Recognition of a DUF538 family protein by a helical minibinder

A protein surface that mixes nonpolar side chains, charges and exposed backbone poses a double problem: a partner must displace water from the nonpolar groups without leaving the polar ones unsatisfied. The target here, a DUF538 family protein from flowering plants (Mesangiospermae), presents such a surface across its strands and adjoining loops.

Target sequence: MAEKEGAIINKGHEEGLKMAVSLMEEFELPLGLLHLADVIEVGFVKNTGYIWVKQEKNFEHKFKMIGKLVSYDTEMSGYVEKRRIKNLKGVKGRELMLWLPAYEITVDHPLTGNVQIKSLAGITKTFPAEAFAAGQ

Starting binder: NSEDYEFQFDDDMSKEEIIEAYLELLERVIEHLKENMDDEEERELSIEFIRQILEKLIELLSQ

Predicted starting complex, target first:
Amino acid sequence: MAEKEGAIINKGHEEGLKMAVSLMEEFELPLGLLHLADVIEVGFVKNTGYIWVKQEKNFEHKFKMIGKLVSYDTEMSGYVEKRRIKNLKGVKGRELMLWLPAYEITVDHPLTGNVQIKSLAGITKTFPAEAFAAGQ
Amino acid sequence: NSEDYEFQFDDDMSKEEIIEAYLELLERVIEHLKENMDDEEERELSIEFIRQILEKLIELLSQ
């Protein structure tokens, strides 16, 4: 894949998770956005901000504060920059018994601000960043 | 217009209210598809989401 050229790649759950957390911290993104169970690898291309995460199984997580169910695929990817993830793939939110693909996340402050999630068809939802705190 | 309201399915919605919600959502996704036909990935995602909506509508109408 051309997007992956020049990537730093960490394989295995512990090393992959450490890298993913470090990147979320570096780009000032809520750590709770990232729910990874059995990480196979995490890759990052510094020049473009391209990130991908491979995990063994897709799974669903419910964010209790906002009552929202989110699905994470076995491979997720996107382009990270400060407080923003663009061209997000592999993440869907549950709406009206449907799985709505999310493709952009914007954050004004990872702890005290708001998280805006842009989804298919221009559907945009805004949540308190506290809903995505670590351990949520 | 922001979509800050949740499109939630709950036990209090009538069948007709659910169908209208799906029809409104279908209209939005079709309009999005029309505006993004040149983007292969957006096109494929939109078509798949439309399929989901139609499957749910068929289920509701079959009850």

The binder has 63 residues, arranged as an N-terminal loop and two helices. Residues cited with numbers in that range are the binder's, and those with higher numbers are the target's. All structures and outcomes are computed, so each change in binding is a prediction rather than a measurement. Each variant is made from, and compared with, the best design so far, called the working design.

1. E6M/F9R/L45N/I53K replaces Glu6, which grazes target Lys125, and Phe9, Leu45 and Ile53, which rest on Leu96, Pro101 and Leu98, respectively. The variant is predicted to destabilize the complex greatly. No reliable binding geometry emerges. Making nonpolar contact residues polar or charged probably forfeits hydrophobic burial, though no single mutation can be blamed.

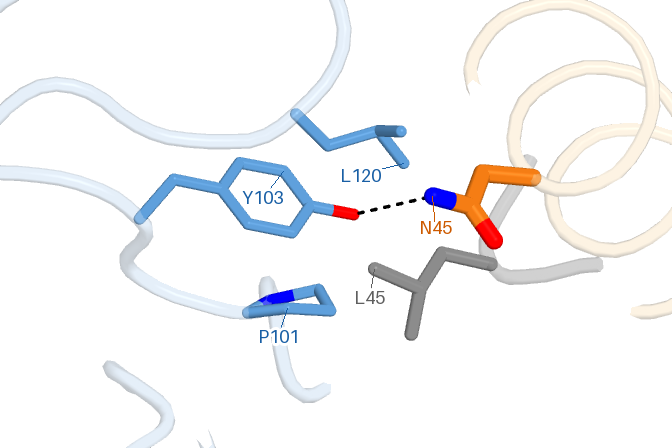
L45N near target Pro101, Tyr103 and Leu120, with the old side chain gray, the new one orange and target residues blue. Throughout, dashed lines are the polar contacts of just the one model drawn; the description keeps to bonds found in a majority of the models.

2. E3P alters a loop glutamate that has no lasting contact with the target. Predicted stability is essentially unchanged, and the starting design is kept. Pro3 brushes target Gly122, while backbone hydrogen bonds appear from Tyr5 to Thr124 and from Phe7 to Lys125. Such bonds may do little more than replace bonds to water.

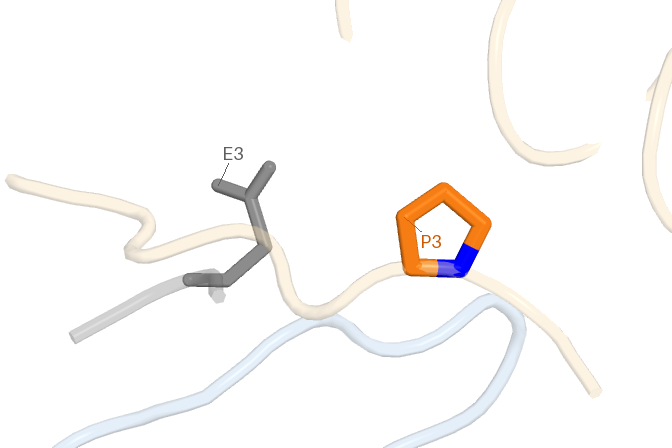
E3P, with the old binder superposed on the new pose and no target residue near enough to draw.

3. Q8Y/Q52I changes Gln8, which has no steady target partner, and Gln52 of helix 2, which hydrogen-bonds to the backbone of target Trp99. A large destabilization is predicted, and the binder cannot be placed with confidence. Isoleucine's side chain cannot make that bond, a plausible cause, although Tyr8 may contribute.

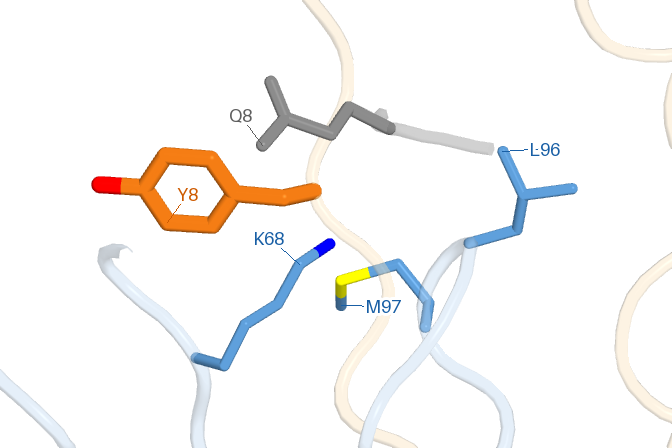
Q8Y, overlaid on the earlier pose, with target Lys68, Leu96 and Met97.

4. E3Q/D4S/Y5F/R28N alters three loop residues without persistent target contacts, together with Arg28 of helix 1, which skims target Ala121, Gly122 and Ile123. These mutations are predicted to destabilize the complex. The binding mode becomes uncertain, and the sparse original contacts do not explain why.

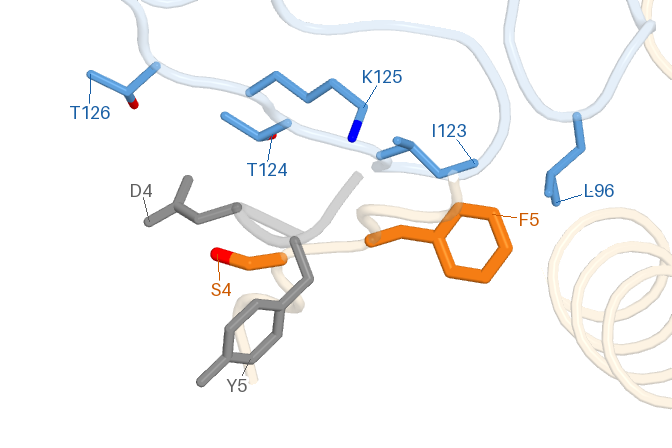
Y5F and D4S, overlaid on the earlier pose, with target Leu96, Ile123, Thr124, Lys125 and Thr126.

5. E6L/H32L/Q52L/K56W replaces Glu6, at the fringe of target Lys125; His32, against Leu120 and Ala121; Gln52, bonded to the Trp99 backbone; and Lys56, against Met97 and near the like charge of Arg94. The prediction is a strongly destabilized complex, with no dependable pose. Any relief of charge repulsion is apparently outweighed. As in variant 3, loss of the Gln52 amide is a possible cause.

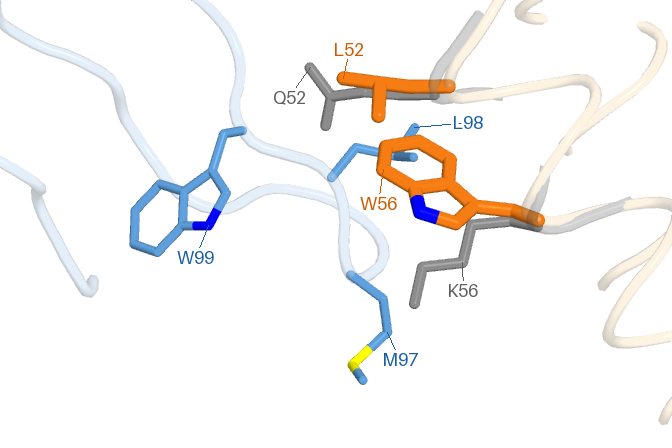
K56W and Q52L, overlaid on the earlier pose, with target Met97, Leu98 and Trp99.

6. S2F/E3P/E42L/E48D changes Ser2, Glu3 and Glu48, none steadily touching the target, and Glu42 of helix 2, which lightly meets Tyr103 and Leu120. The set is predicted to stabilize the complex and becomes the working design. Phe2 now lies against target Ala121, Leu42 against Tyr103 and Tyr5 against Ile123, while Asp48 stays free. The backbone bonds of variant 2 return. Since E3P alone is neutral, the added nonpolar contacts are a likelier source of the gain.

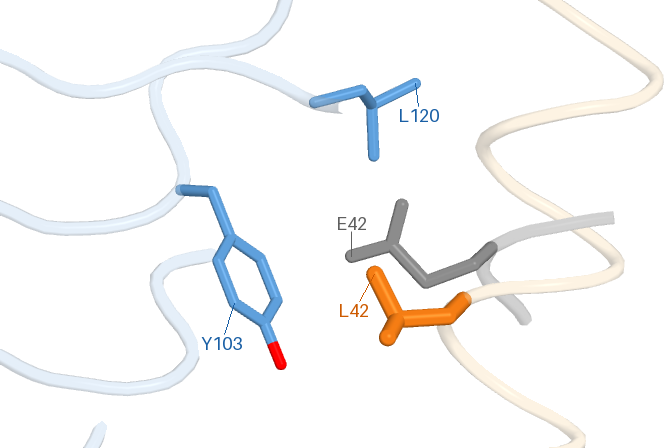
E42L with target Tyr103 and Leu120.

7. M13Q/L25Y exchanges loop residue Met13, which contacts target Leu96, and Leu25 of helix 1, which contacts Ile123. Destabilization is predicted. Gln13 scarcely reaches Leu96, and although Tyr25 meets Leu98 and Ile123, the binder shifts: Phe2 leaves Ala121, and Tyr5 loses both its Ile123 contact and a backbone bond to Gly122. The larger ring may displace the N-terminal loop.

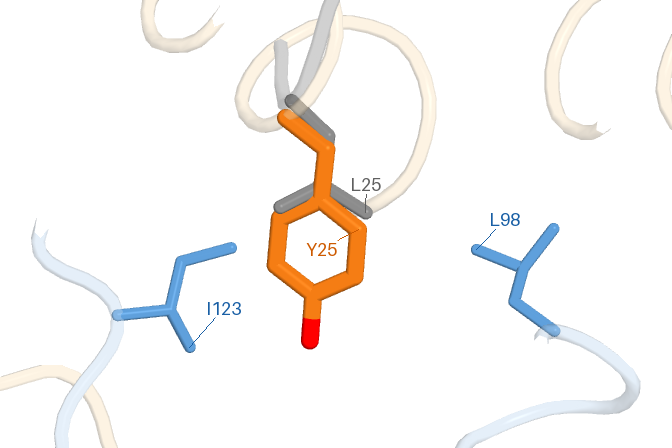
L25Y with target Leu98 and Ile123.

8. D10S/L23K changes Asp10 in the loop and Leu23 in helix 1, neither in regular contact with the target. The pair is predicted to stabilize the complex and is carried forward. Ser10 just reaches target Leu96, Lys23 finds no steady partner, and binder Arg28 settles against Ala121. These small differences do not clearly account for the gain.

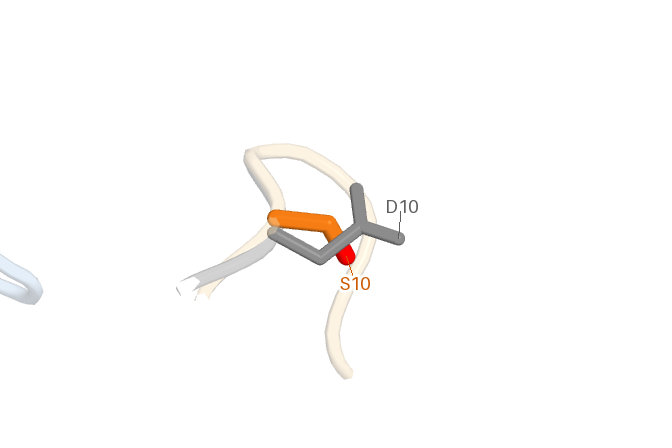
D10S, with no target residue near enough to draw.

9. E41R/F49W acts on helix 2, where Glu41 lies against target Lys89 and Phe49 sits among Leu98, Leu100, Pro101 and Leu120. The complex is predicted to be greatly destabilized, and no trustworthy pose results. Arginine may repel Lys89, the indole may be too large for the space, or both.

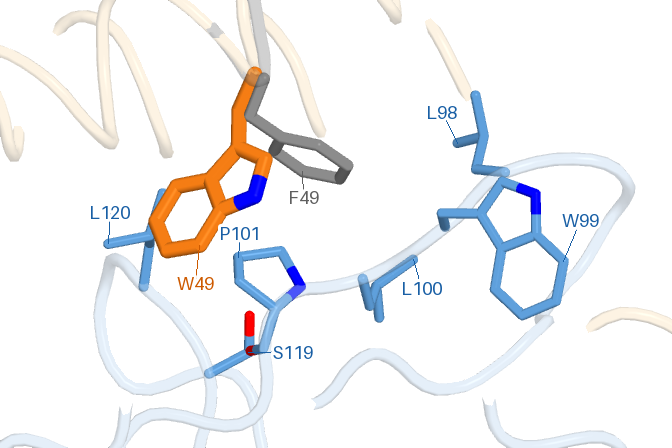
F49W, overlaid on the earlier pose, with target Leu98, Trp99, Leu100, Pro101 and Leu120.

10. E6N/Y22I replaces Glu6, loosely touching target Thr124, Lys125 and Thr126, and Tyr22 of helix 1, which covers Leu96 and Leu98 and hydrogen-bonds to the Leu96 backbone. Severe destabilization is predicted, leaving the binder's placement unresolved. Isoleucine supplies neither ring nor hydroxyl, making Y22I the likelier cause.

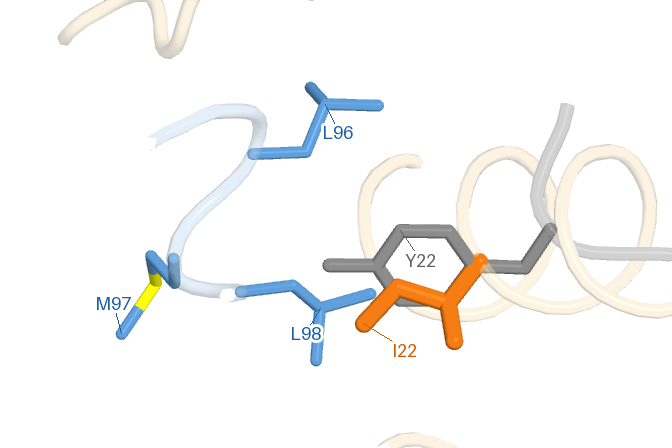
Y22I with target Leu96, Met97 and Leu98.

11. I18V shortens a helix 1 side chain that rests on target Leu96. It is predicted neither to stabilize nor to destabilize the complex appreciably, and Ile18 stays. Valine keeps the contact, suggesting that the extra carbon matters little.

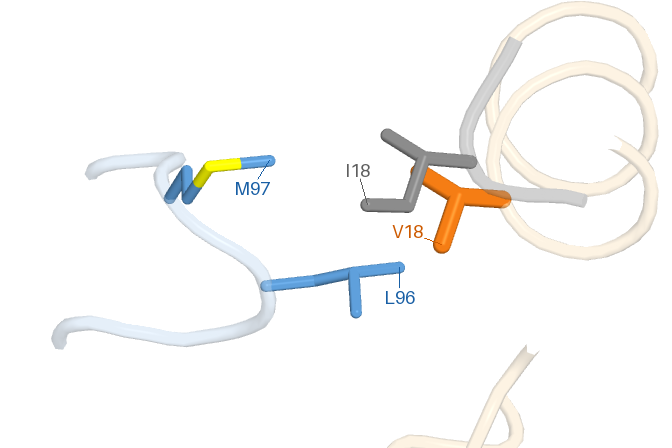
I18V with target Leu96 and Met97.

12. F9V removes an aromatic ring from the loop, where it lies against target Glu95 and Leu96. The mutation is predicted to destabilize the complex. Val9 touches the same residues, and binder Phe7 now joins it, but a small branched side chain probably covers this surface less fully.

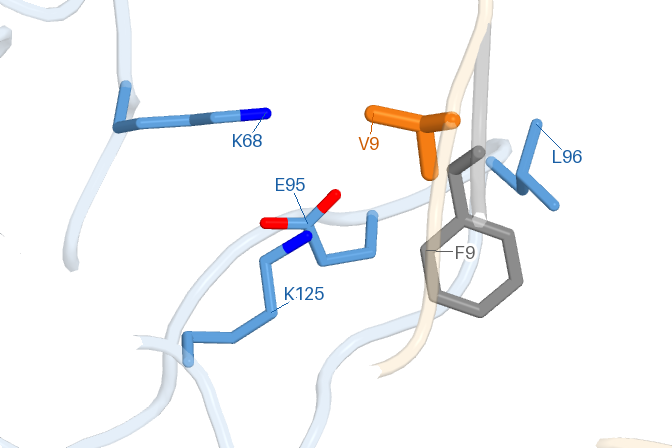
F9V with target Lys68, Glu95, Leu96 and Lys125.

13. E41V replaces the helix 2 glutamate lying against target Lys89. Stabilization is predicted, and this variant becomes the working design. Val41 contacts Asn87, Lys89 and Tyr103. Binder Glu44 forms a salt bridge with Lys89, Asp39 hydrogen-bonds to Tyr103, and His32 to the Ala121 backbone, while Ile18, Leu25 and Arg28 give up some packing. Valine seems to suit the tyrosine ring and lysine methylenes, leaving a neighbour to pair the charge.

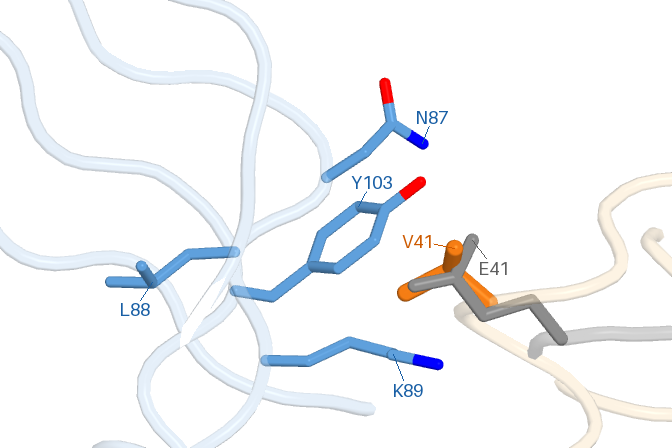
E41V with target Asn87, Leu88, Lys89 and Tyr103.

14. L25A/E44K/S46D/F49L alters Leu25, now only grazing target Leu98 and Ile123; Glu44, paired with Lys89; Ser46, at the edge of Leu120; and Phe49, which spans Leu98 through Pro101 and Leu120. Together they are predicted to destabilize the complex sharply. No convincing pose remains. Charge reversal, a carboxylate beside leucine and reduced nonpolar bulk could each contribute.

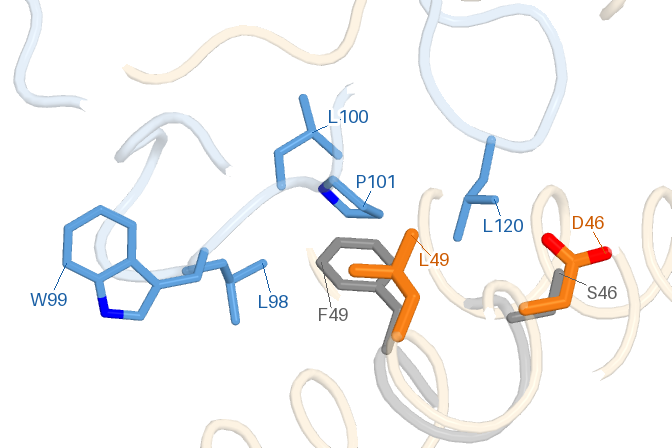
F49L and S46D, overlaid on the earlier pose, with target Leu98, Trp99, Leu100, Pro101 and Leu120.

15. Y5E replaces a loop tyrosine that leans on target Ile123 and shares a backbone hydrogen bond with Gly122. Predicted stability stays about level, and Tyr5 is retained. Glu5 makes no lasting target contact, so these peripheral interactions appear to contribute little.

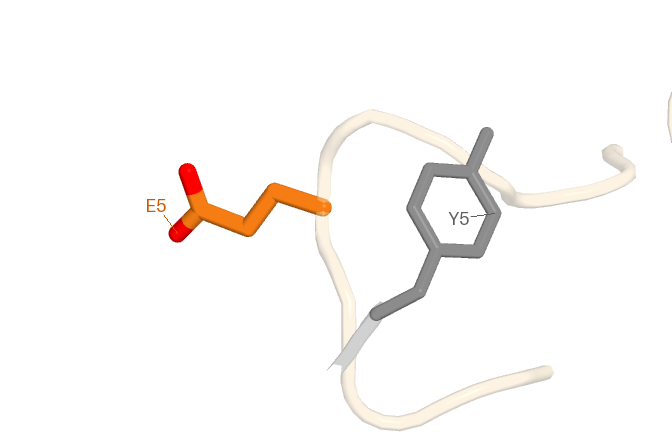
Y5E, with the old binder superposed on the new pose and no target residue near enough to draw.

16. V29Y enlarges a helix 1 residue that contacts target Leu120. The change is predicted to destabilize the complex. Tyr29 reaches Leu100, Leu120, Ala121 and Ile123 and hydrogen-bonds to Ser119 and the Leu120 backbone, while the binder's loop gains bonds to Thr124 and Thr126. However, the His32–Ala121 and Asp39–Tyr103 bonds and the Val41–Asn87 contact disappear. Accommodating the ring may cost more than its contacts repay.

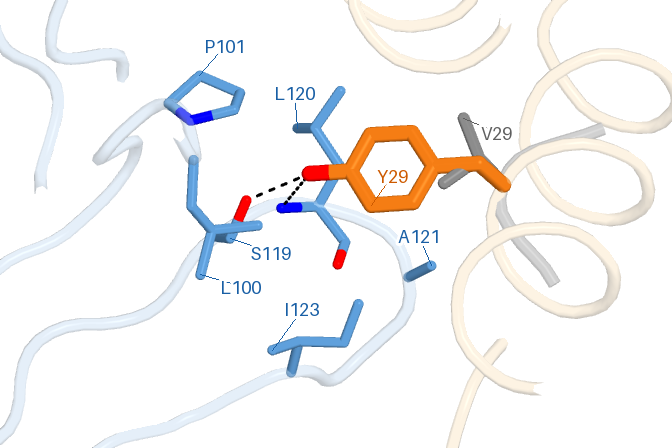
V29Y with target Leu100, Pro101, Ser119, Leu120, Ala121 and Ile123.

The best design overall is variant 13, which carries S2F/E3P/D10S/L23K/E41V/E42L/E48D and is predicted to form a far more stable complex than the starting binder.

Final binder: NFPDYEFQFSDDMSKEEIIEAYKELLERVIEHLKENMDDEVLRELSIDFIRQILEKLIELLSQ

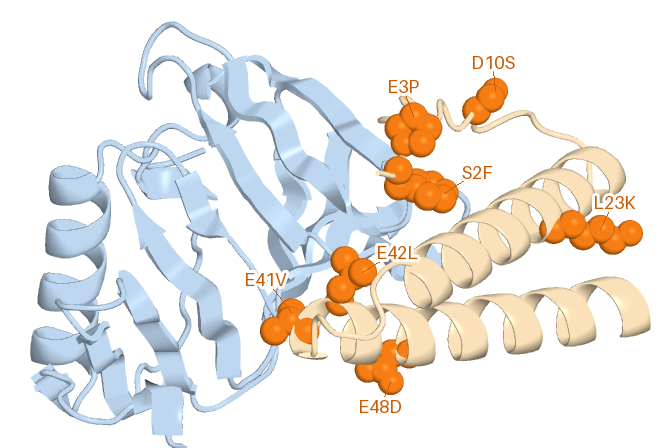
The whole final complex, with the target pale blue, the binder pale orange and side chains that differ from the start as orange spheres.

The predictions favor a binder that covers the target's nonpolar patch of Leu96, Leu98, Leu100, Pro101 and Leu120 with closely fitted side chains: aromatic Phe9, Tyr22 and Phe49, and aliphatic Val29, Leu45 and Ile53. Around this core, Tyr22, His32 and Gln52 supply hydrogen bonds to the target's backbone. Of these positions, only 9 and 29 are varied alone, so the case for the others rests on modelled contacts and combined mutations. Beside target Lys89 and Tyr103, the favored arrangement is valine at binder position 41, probably leucine at 42, and carboxylates at 39 and 44. Position 5 tolerates glutamate, and position 18 valine.

The predictions disfavor shrinking Phe9, placing a bulky ring at 29 or perhaps 25, and combinations that make the core polar, resize Phe49 or remove the hydrogen-bonding groups of Tyr22 or Gln52. Added contacts appear most useful at the rim, where they leave the fit of the core largely intact.